Designing a minibinder against a Sphingobium DUF6988 protein

The target, a DUF6988 family protein from an unclassified Sphingobium, offers a mostly helical surface, with leucines and aromatic side chains bordered by polar and charged residues and a short loop. An 81-residue, three-helix minibinder covers it, chiefly with its first helix.

Target sequence: MDVNLSKAVERSEWVDHQLSRLIQNLELIATDRHRLAGGAFMVALDVHSAIAALTRRNNLPSAFMLSRSIWEAIVRGFWLLECASDEQIKKFIDDTSNQKTWNMIQDLEAKGSFDSDTLSSIHAHNSRRLNAMNHVGGPLLVRCNSERGIEFNFDSDEIGECLGNACANALLAALGLAQAAADEELGKAVFKVQTDAFAN

Starting binder sequence: MEKGGYRTSILFFRYALKRLKIIYEEHKDDPEVRKELRKQIKAAKAFLEEILKFEKDEEIIEKVKEIYEELQELEKEVKEI

Modelled complex:
């Protein structure tokens, strides 16, 4: 593992540790909405931890395949928290929801959660690539070959991007947890983790 | 700065900026809150400045500039008594 990639893995592990410490005894607002949203944010934190561990172990296809899952957890968490009706919450509990990620993004933008078009813009930018990586698609499979034959051929920049994206999603999920708990001190602490993680 | 991931960090600061504005409006007469807000705003601006050094996508650049300008406006309010 090269020096720059090693530093990126160390940063992701440090962020994982800080967030785990900050949320250790967190209490959410005691409603189904807040507990479901909190669950989605906790899944995002877990997936980030897994991506860091898989990358350190050189399990690169696995790490890349998880990238879509963390994004979907983030979108779902904020949608459950800020947009879903009580009936839609009930459908999630009963496992009868058919809400699509794109519809959740539209609802969040209409609500003004991230402004009118930032979330959809970022989703569109990454959507095709993330889907292909998650579905064992062409972009992933091409990277399982090199000029020498069948072997993993991911470059350091792609691996760093995967780690950085997962790390950013984990920090965003922790902000979501702060909101779901109405915990202003957690929000402040998460903000500090974000700025410290990317400071020079 | 790494090229990946920072676009998602734009979402972090977009969401966080809403929180900072609420804190300011609710606590603007508290000197310790104002001091903490100045620190957070300065750190956010530094991060966004790093993004602008490397980002090539004009749509993303415009979104970063929007957040940066809002932070500058908030910073001016926080600095004034």
């Amino acid at each position: 593992m090269d020096v720059n990639l090693s530093k990126a893995v160390e940063r992701s592990e440090w962020v994982d540790h800080q967030l785990s410490r900050l949320i250790q005894n967190l209490e959410l607002i005691a409603t189904d909405r807040h507990r479901l949203a909190g669950g989605a944010f906790m899944v995002a934190l877990d997936v980030h931890s897994a991506i860091a561990a898989l990358t350190r172990r050189n399990n690169l296809p696995s790490a890349f395949m998880l990238s879509r899952s963390i994004w979907e957890a983030i979108v779902r968490g904020f949608w459950l928290l800020e947009c879903a009706s009580d009936e839609q919450i009930k459908k999630f509990i009963d496992d009868t929801s058919n809400q699509k990620t794109w519809n959740m993004i539209q609802d969040l933008e209409a609500k003004g959660s991230f402004d009118s078009d930032t979330l959809s813009s970022i989703h569109a930018h990454n959507s095709r690539r993330l889907n292909a990586m998650n579905h064992v698609g062409g972009p992933l499979l091409v990277r399982c070959n090199s000029e020498r034959g069948i072997e993993f051929n991911f470059d350091s920049d792609e691996i760093g991007e995967c780690l950085g994206n997962a790390c950013a999603n984990a920090l965003l999920a922790a902000l979501g947890l702060a909101q779901a708990a109405a915990d202003e001190e957690l929000g402040k602490a998460v903000f500090k983790v974000q700025t410290d993680a990317f400071a020079n | 700065m790494e090229k990946g991931g920072y676009r998602t960090s734009i979402l972090f600061f977009r969401y966080a900026l809403k929180r900072l504005k609420i804190i300011y409006e609710e606590h603007k007469d508290d000197p310790e809150v104002r001091k903490e807000l100045r620190k957070q705003i300065k750190a956010a601006k530094a991060f966004l400045e790093e993004i602008l050094k490397f980002e090539k996508d004009e749509e993303i650049i415009e979104k970063v500039k929007e957040i940066y300008e809002e932070l500058q406006e908030l910073e001016k309010e926080v600095k004034e008594i």

All structures and binding outcomes here are computed predictions, not measurements. Each trial changes the binder and is compared with the working design, the best one so far.

Trial 1. R7H replaces a helix 1 arginine that lies against the target's His125 and hydrogen-bonds to it. The variant is predicted to bind worse. The histidine still touches His125 but makes no hydrogen bond, perhaps because its reach is shorter. Arg7 stays in the binder.

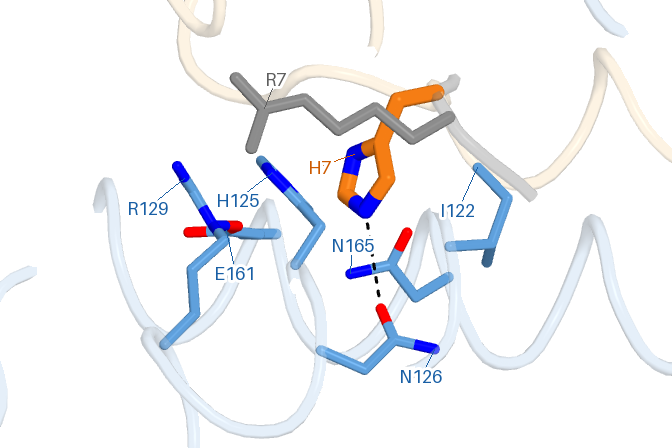
R7H near target Ile122 and His125, with the old side chain gray, the new one orange and target residues blue. Dashes in these pictures mark polar contacts in a single prediction; the text goes by what most predictions agree on, which may be fewer bonds.

Trial 2. F12L alters a helix 1 phenylalanine nestled among the target's Leu171, Leu175, Val190, Phe191 and Gln194. The change is predicted to be strongly deleterious and is dropped. No reliable binding arrangement emerges, so new contacts cannot be read. Leucine is also hydrophobic, which suggests that the ring's size and shape matter.

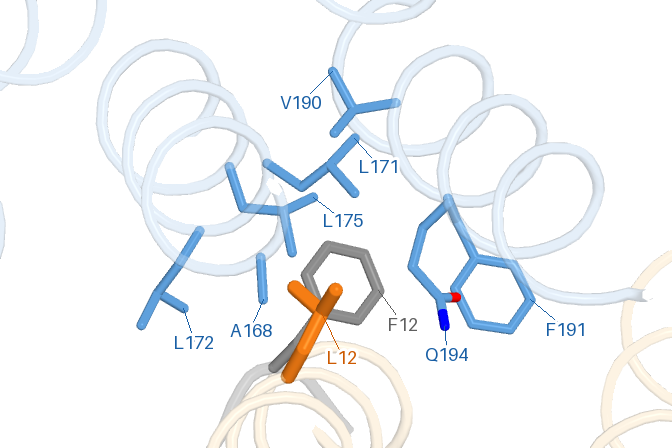
F12L among target Leu171, Leu175, Val190 and Phe191.

Trial 3. F13W/R19E/L20V involves three helix 1 residues. Phe13 rests on the target's Phe191 and Gln194, Arg19 grazes its Glu184 and Gly187, and Leu20 grazes its Phe191. The set is predicted to be neutral and is not kept. The tryptophan retains only target Gln194, the valine settles against Phe191, and the glutamate makes little contact. Gains and losses may cancel.

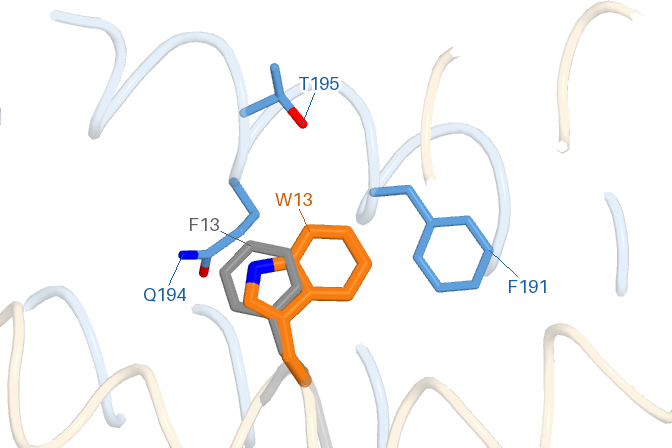
F13W beside target Phe191, Gln194 and Thr195.

Trial 4. K18S shortens a helix 1 lysine that hydrogen-bonds to the backbone of the target's Gly112 and Ser113. This is expected to hurt binding, so the lysine remains. Serine only brushes target Ser113, and is probably too short to reach the loop's carbonyl oxygens.

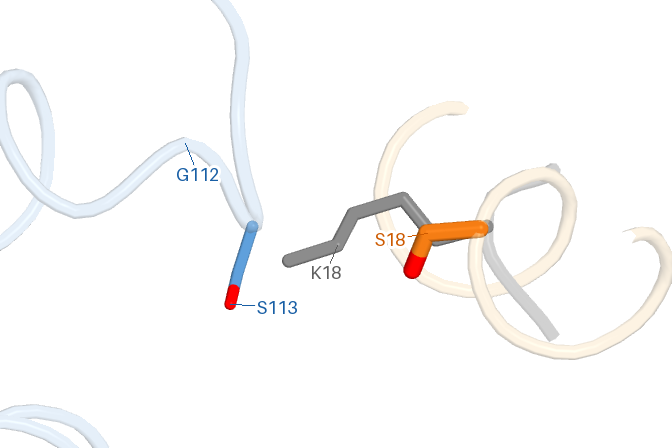
K18S next to target Gly112 and Ser113.

Trial 5. F12E/L20F/K63H combines changes at Phe12 and Leu20 with one in helix 3, where Lys63 forms a salt bridge with the target's Asp117 and touches its Thr118. Predicted to bind far worse, this variant is discarded. The glutamate hydrogen-bonds to the backbone of target Leu172 but loses Leu171, Val190 and Phe191. The histidine trades the salt bridge for a hydrogen bond to target Ser121, while the new phenylalanine stays peripheral. Burying a charge among hydrophobic residues is a likely cost, though it is not tested alone.

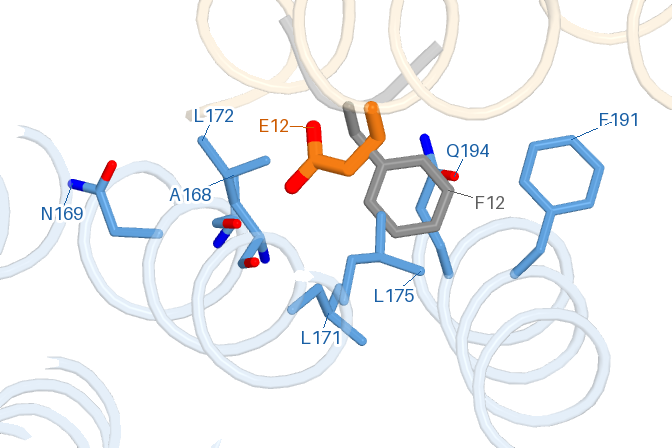
F12E among target Leu171, Leu172, Leu175 and Gln194.

Trial 6. F12W/A16W/K63Q changes Phe12 and Lys63 again, along with Ala16, which touches the target's Phe191 from helix 1. The combination is expected to hurt greatly and is set aside. Both tryptophans contact target Phe191, but the glutamine finds no lasting partner, and binder Glu2 loses its salt bridge to target Arg11. Two bulky rings a turn apart may crowd the interface, although the lost salt bridges could also contribute.

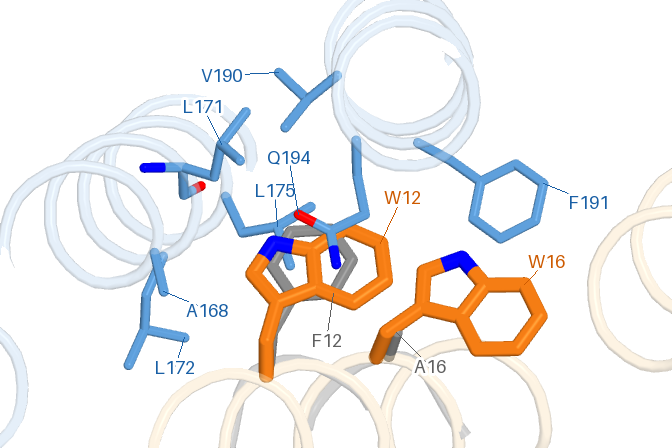
F12W and A16W near target Leu171, Leu175 and Phe191.

Trial 7. R7Q/I10S/Y15F falls within helix 1. Arg7 bonds to the target's His125, and Ile10 skims its Thr118. Tyr15 lies against target Phe78, Glu82, Phe114 and Leu175, and hydrogen-bonds to Glu82. The result is predicted to bind much worse and is not adopted. Its placement is too uncertain to reveal contacts. Phenylalanine lacks the hydroxyl that suits the target's carboxylate, but any of these changes could be responsible.

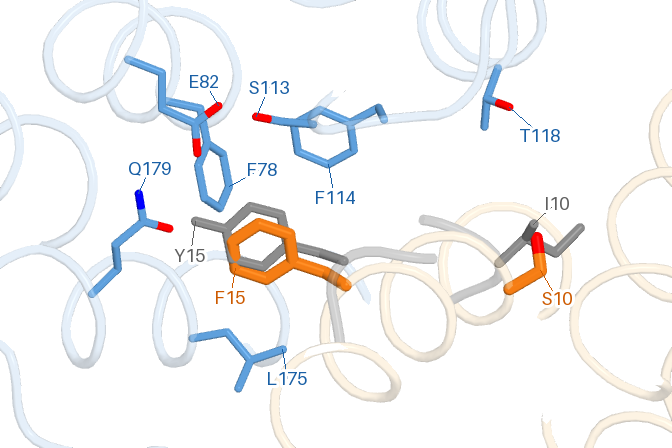
Y15F and I10S with target Phe78, Glu82, Phe114 and Thr118.

Trial 8. F12V puts a small, branched residue in place of the ring that meets the target's Leu171, Leu175, Val190 and Phe191. It is predicted to be highly deleterious, and Phe12 stays. Valine touches target Ala168, Leu172 and Gln194 but misses the ring's hydrophobic partners. Like leucine, it probably cannot fill this pocket.

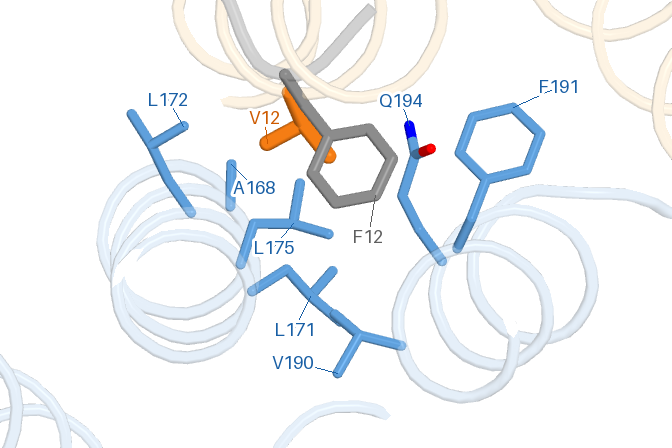
F12V among target Ala168, Leu172, Phe191 and Gln194.

Trial 9. A16L enlarges the alanine facing the target's Phe191. The variant is predicted to bind better and becomes the working design. Leucine meets the same ring and plausibly covers more of it. Elsewhere, binder Lys3 gains a salt bridge to target Asp157, the backbone of binder Gly5 replaces Thr8 in bonding to target Asn165, and binder Arg7 moves from target His125 to Ile122. The benefit may partly reflect this resettling.

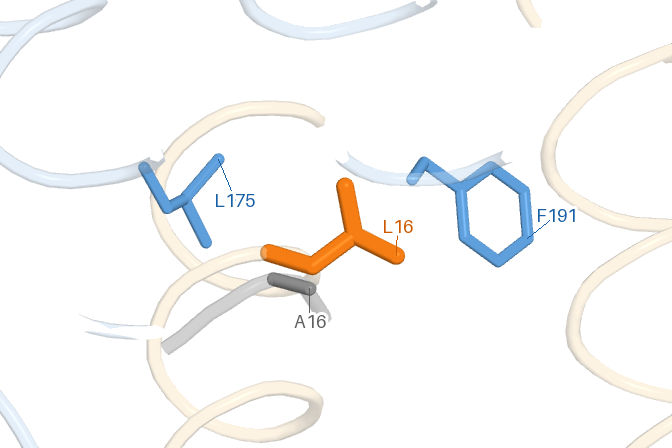
A16L beside target Leu175 and Phe191.

Trial 10. R7M/R19Q/E50R starts from Arg7 lying on the target's Ile122. Arg19 now touches target Leu175, hydrogen-bonds to Gln179 and pairs with Glu184, while Glu50, in helix 2, is just within reach of target Asn200. Predicted binding is about the same, and the working design stands. Methionine keeps the Ile122 contact, glutamine merely brushes Gln179, and the new arginine bonds to the backbone of target Ala199, possibly offsetting the losses. Length may matter more than charge at binder position 7.

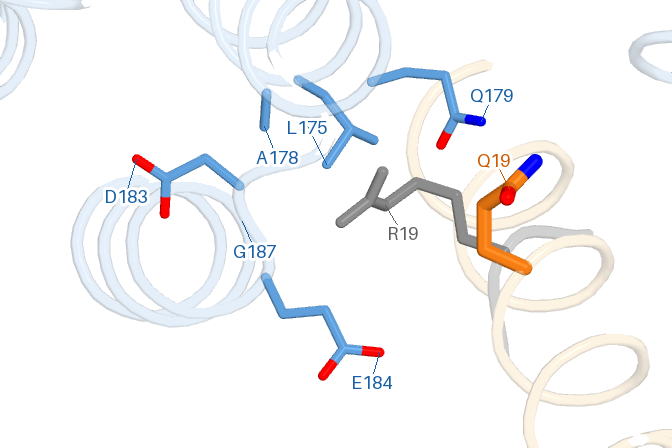
R19Q near target Leu175, Gln179 and Glu184.

Trial 11. T8I/S9F/Q40M replaces three polar residues. In helix 1, Thr8 touches the target's Ala168 and Asn169, and Ser9 hydrogen-bonds to its Gln194. In helix 2, Gln40 leans on target Lys188. Together the changes are predicted to be beneficial, and all are carried forward. On the target, the isoleucine adds Ile122 and Leu172, the phenylalanine spans Ala168, Leu171, Gln194 and Phe198, and the methionine adds Phe191. Burying more nonpolar surface is the likely explanation, but no single change can take the credit.

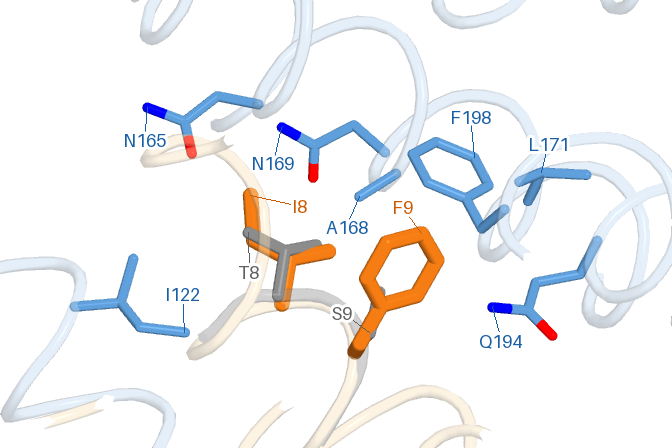
T8I and S9F with target Ile122, Ala168, Leu171 and Phe198.

Trial 12. I10V/I23M/I81V exchanges three isoleucines. Ile10 now rests on the target's Thr118, Ile23 in helix 1 meets its Glu184, and the terminal Ile81 has no consistent partner. These changes are expected neither to help nor to hurt, and are left out. Val10 keeps target Thr118, Met23 switches to target Lys188, and Val81 stays clear. Such conservative swaps probably bury much the same surface.

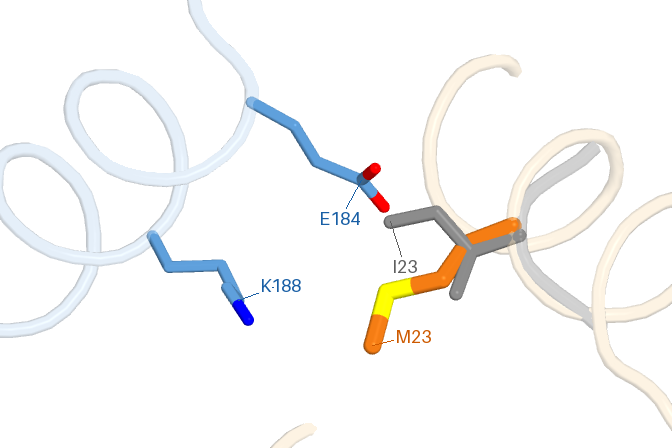
I23M near target Glu184 and Lys188.

Trial 13. E26K reverses the charge of a helix 1 residue with no persistent target contact. The change is predicted to be neutral, so Glu26 remains. The lysine does form a salt bridge with target Glu184, but at the rim, competition from water probably leaves little net gain.

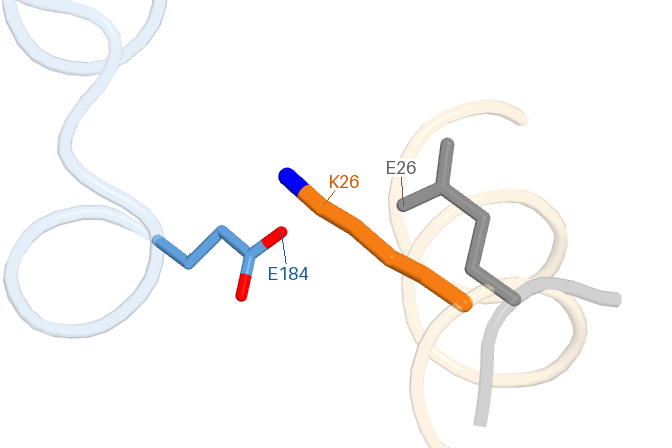
E26K beside target Glu184.

Trial 14. R7T/I8M/F9V alters consecutive helix 1 residues. Arg7 now touches the target's Ile122 and His125, Ile8 its Ile122, Ala168, Asn169 and Leu172, and Phe9 the patch from its Ala168 to Phe198. The variant is predicted to bind worse and is dropped. On the target, threonine keeps only Ile122, methionine gains Trp71 but loses Ile122 and Leu172, and valine scarcely reaches Gln194. Reduced hydrophobic coverage is a plausible shared cause.

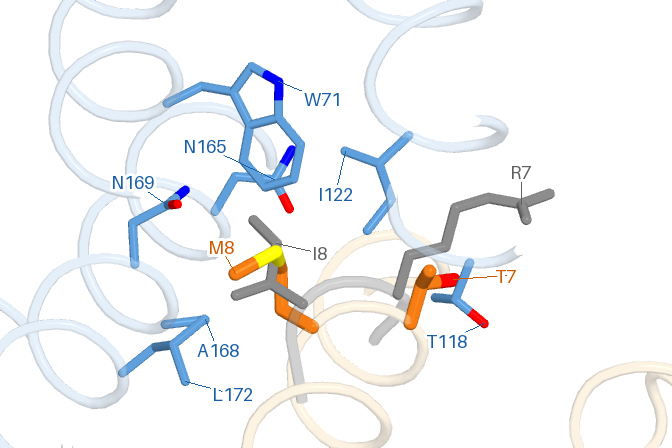
I8M and R7T near target Trp71, Ile122, Ala168 and Leu172.

Trial 15. R19Q/I23M/E26K surrounds the target's Glu184, which pairs with Arg19 and touches Ile23 but has no steady contact with Glu26. The set is predicted to be neutral and is not retained. The glutamine hydrogen-bonds to target Gln179, the methionine moves to Lys188, and the lysine only skims Glu184, which gains a hydrogen bond from binder His27. Contacts along this edge appear interchangeable.

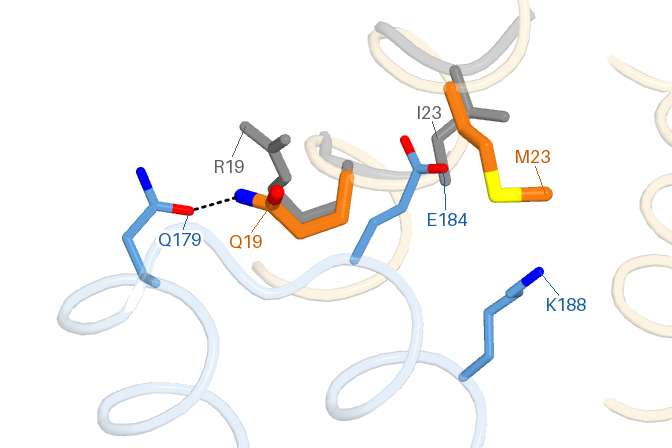
I23M and R19Q with target Gln179, Glu184 and Lys188.

Trial 16. F13N/R14E/M40V spans helices 1 and 2. Phe13 rests on the target's Phe191 and Gln194, Arg14 lies on its Phe114 and forms a salt bridge with Asp115, and Met40 touches its Lys188 and Phe191. The combination is expected to hurt severely and is discarded. Asparagine and valine largely give up target Phe191. The glutamate hydrogen-bonds to target Thr118 and the Asp115 backbone, but sits near that aspartate's negative charge. Repulsion and lost packing probably both contribute.

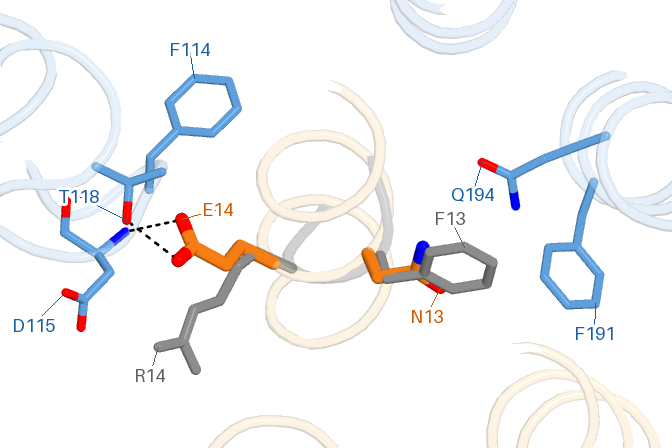
R14E and F13N near target Phe114, Asp115, Thr118 and Phe191.

The best design overall carries T8I/S9F/A16L/Q40M. It is predicted to bind far better than the starting design, with a confidently modelled interface.

Final binder sequence: MEKGGYRIFILFFRYLLKRLKIIYEEHKDDPEVRKELRKMIKAAKAFLEEILKFEKDEEIIEKVKEIYEELQELEKEVKEI

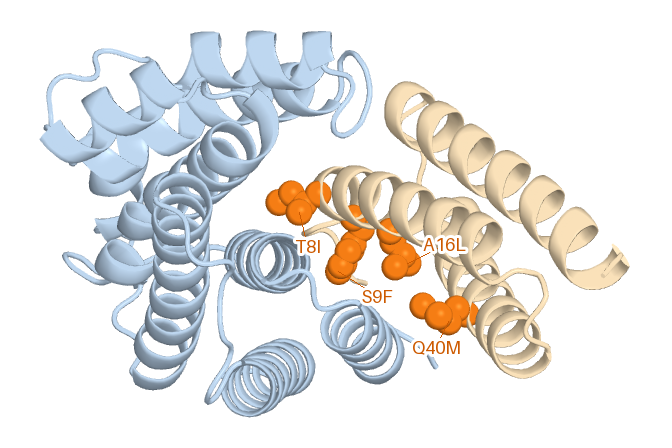
The final complex, with the target pale blue, the binder pale orange and side chains that differ from the start as orange spheres.

The predictions favor a continuous hydrophobic face on helix 1. Phenylalanine at binder position 12 is the clearest preference, and leucine suits position 16, against target Phe191. Binder Ile8, Phe9 and Met40 are favored as a group, while Phe13 adds to the cover over target Phe191. Binder Leu11, never varied, sits among target Trp71, Phe114, Leu119 and Leu172.

Around this core, the predictions favor long side chains at binder positions 7 and 18, with lysine at 18 reaching the target's loop backbone. Binder Tyr15, Arg14 and Lys63 complement target Glu82, Asp115 and Asp117, respectively, although each is tested only in combination. Binder positions 19, 23 and 26 look tolerant, and an extra salt bridge there brings no predicted gain. The main things to avoid are shrinking or charging position 12, shortening Lys18, uncovering target Phe191 and placing an acid beside target Asp115.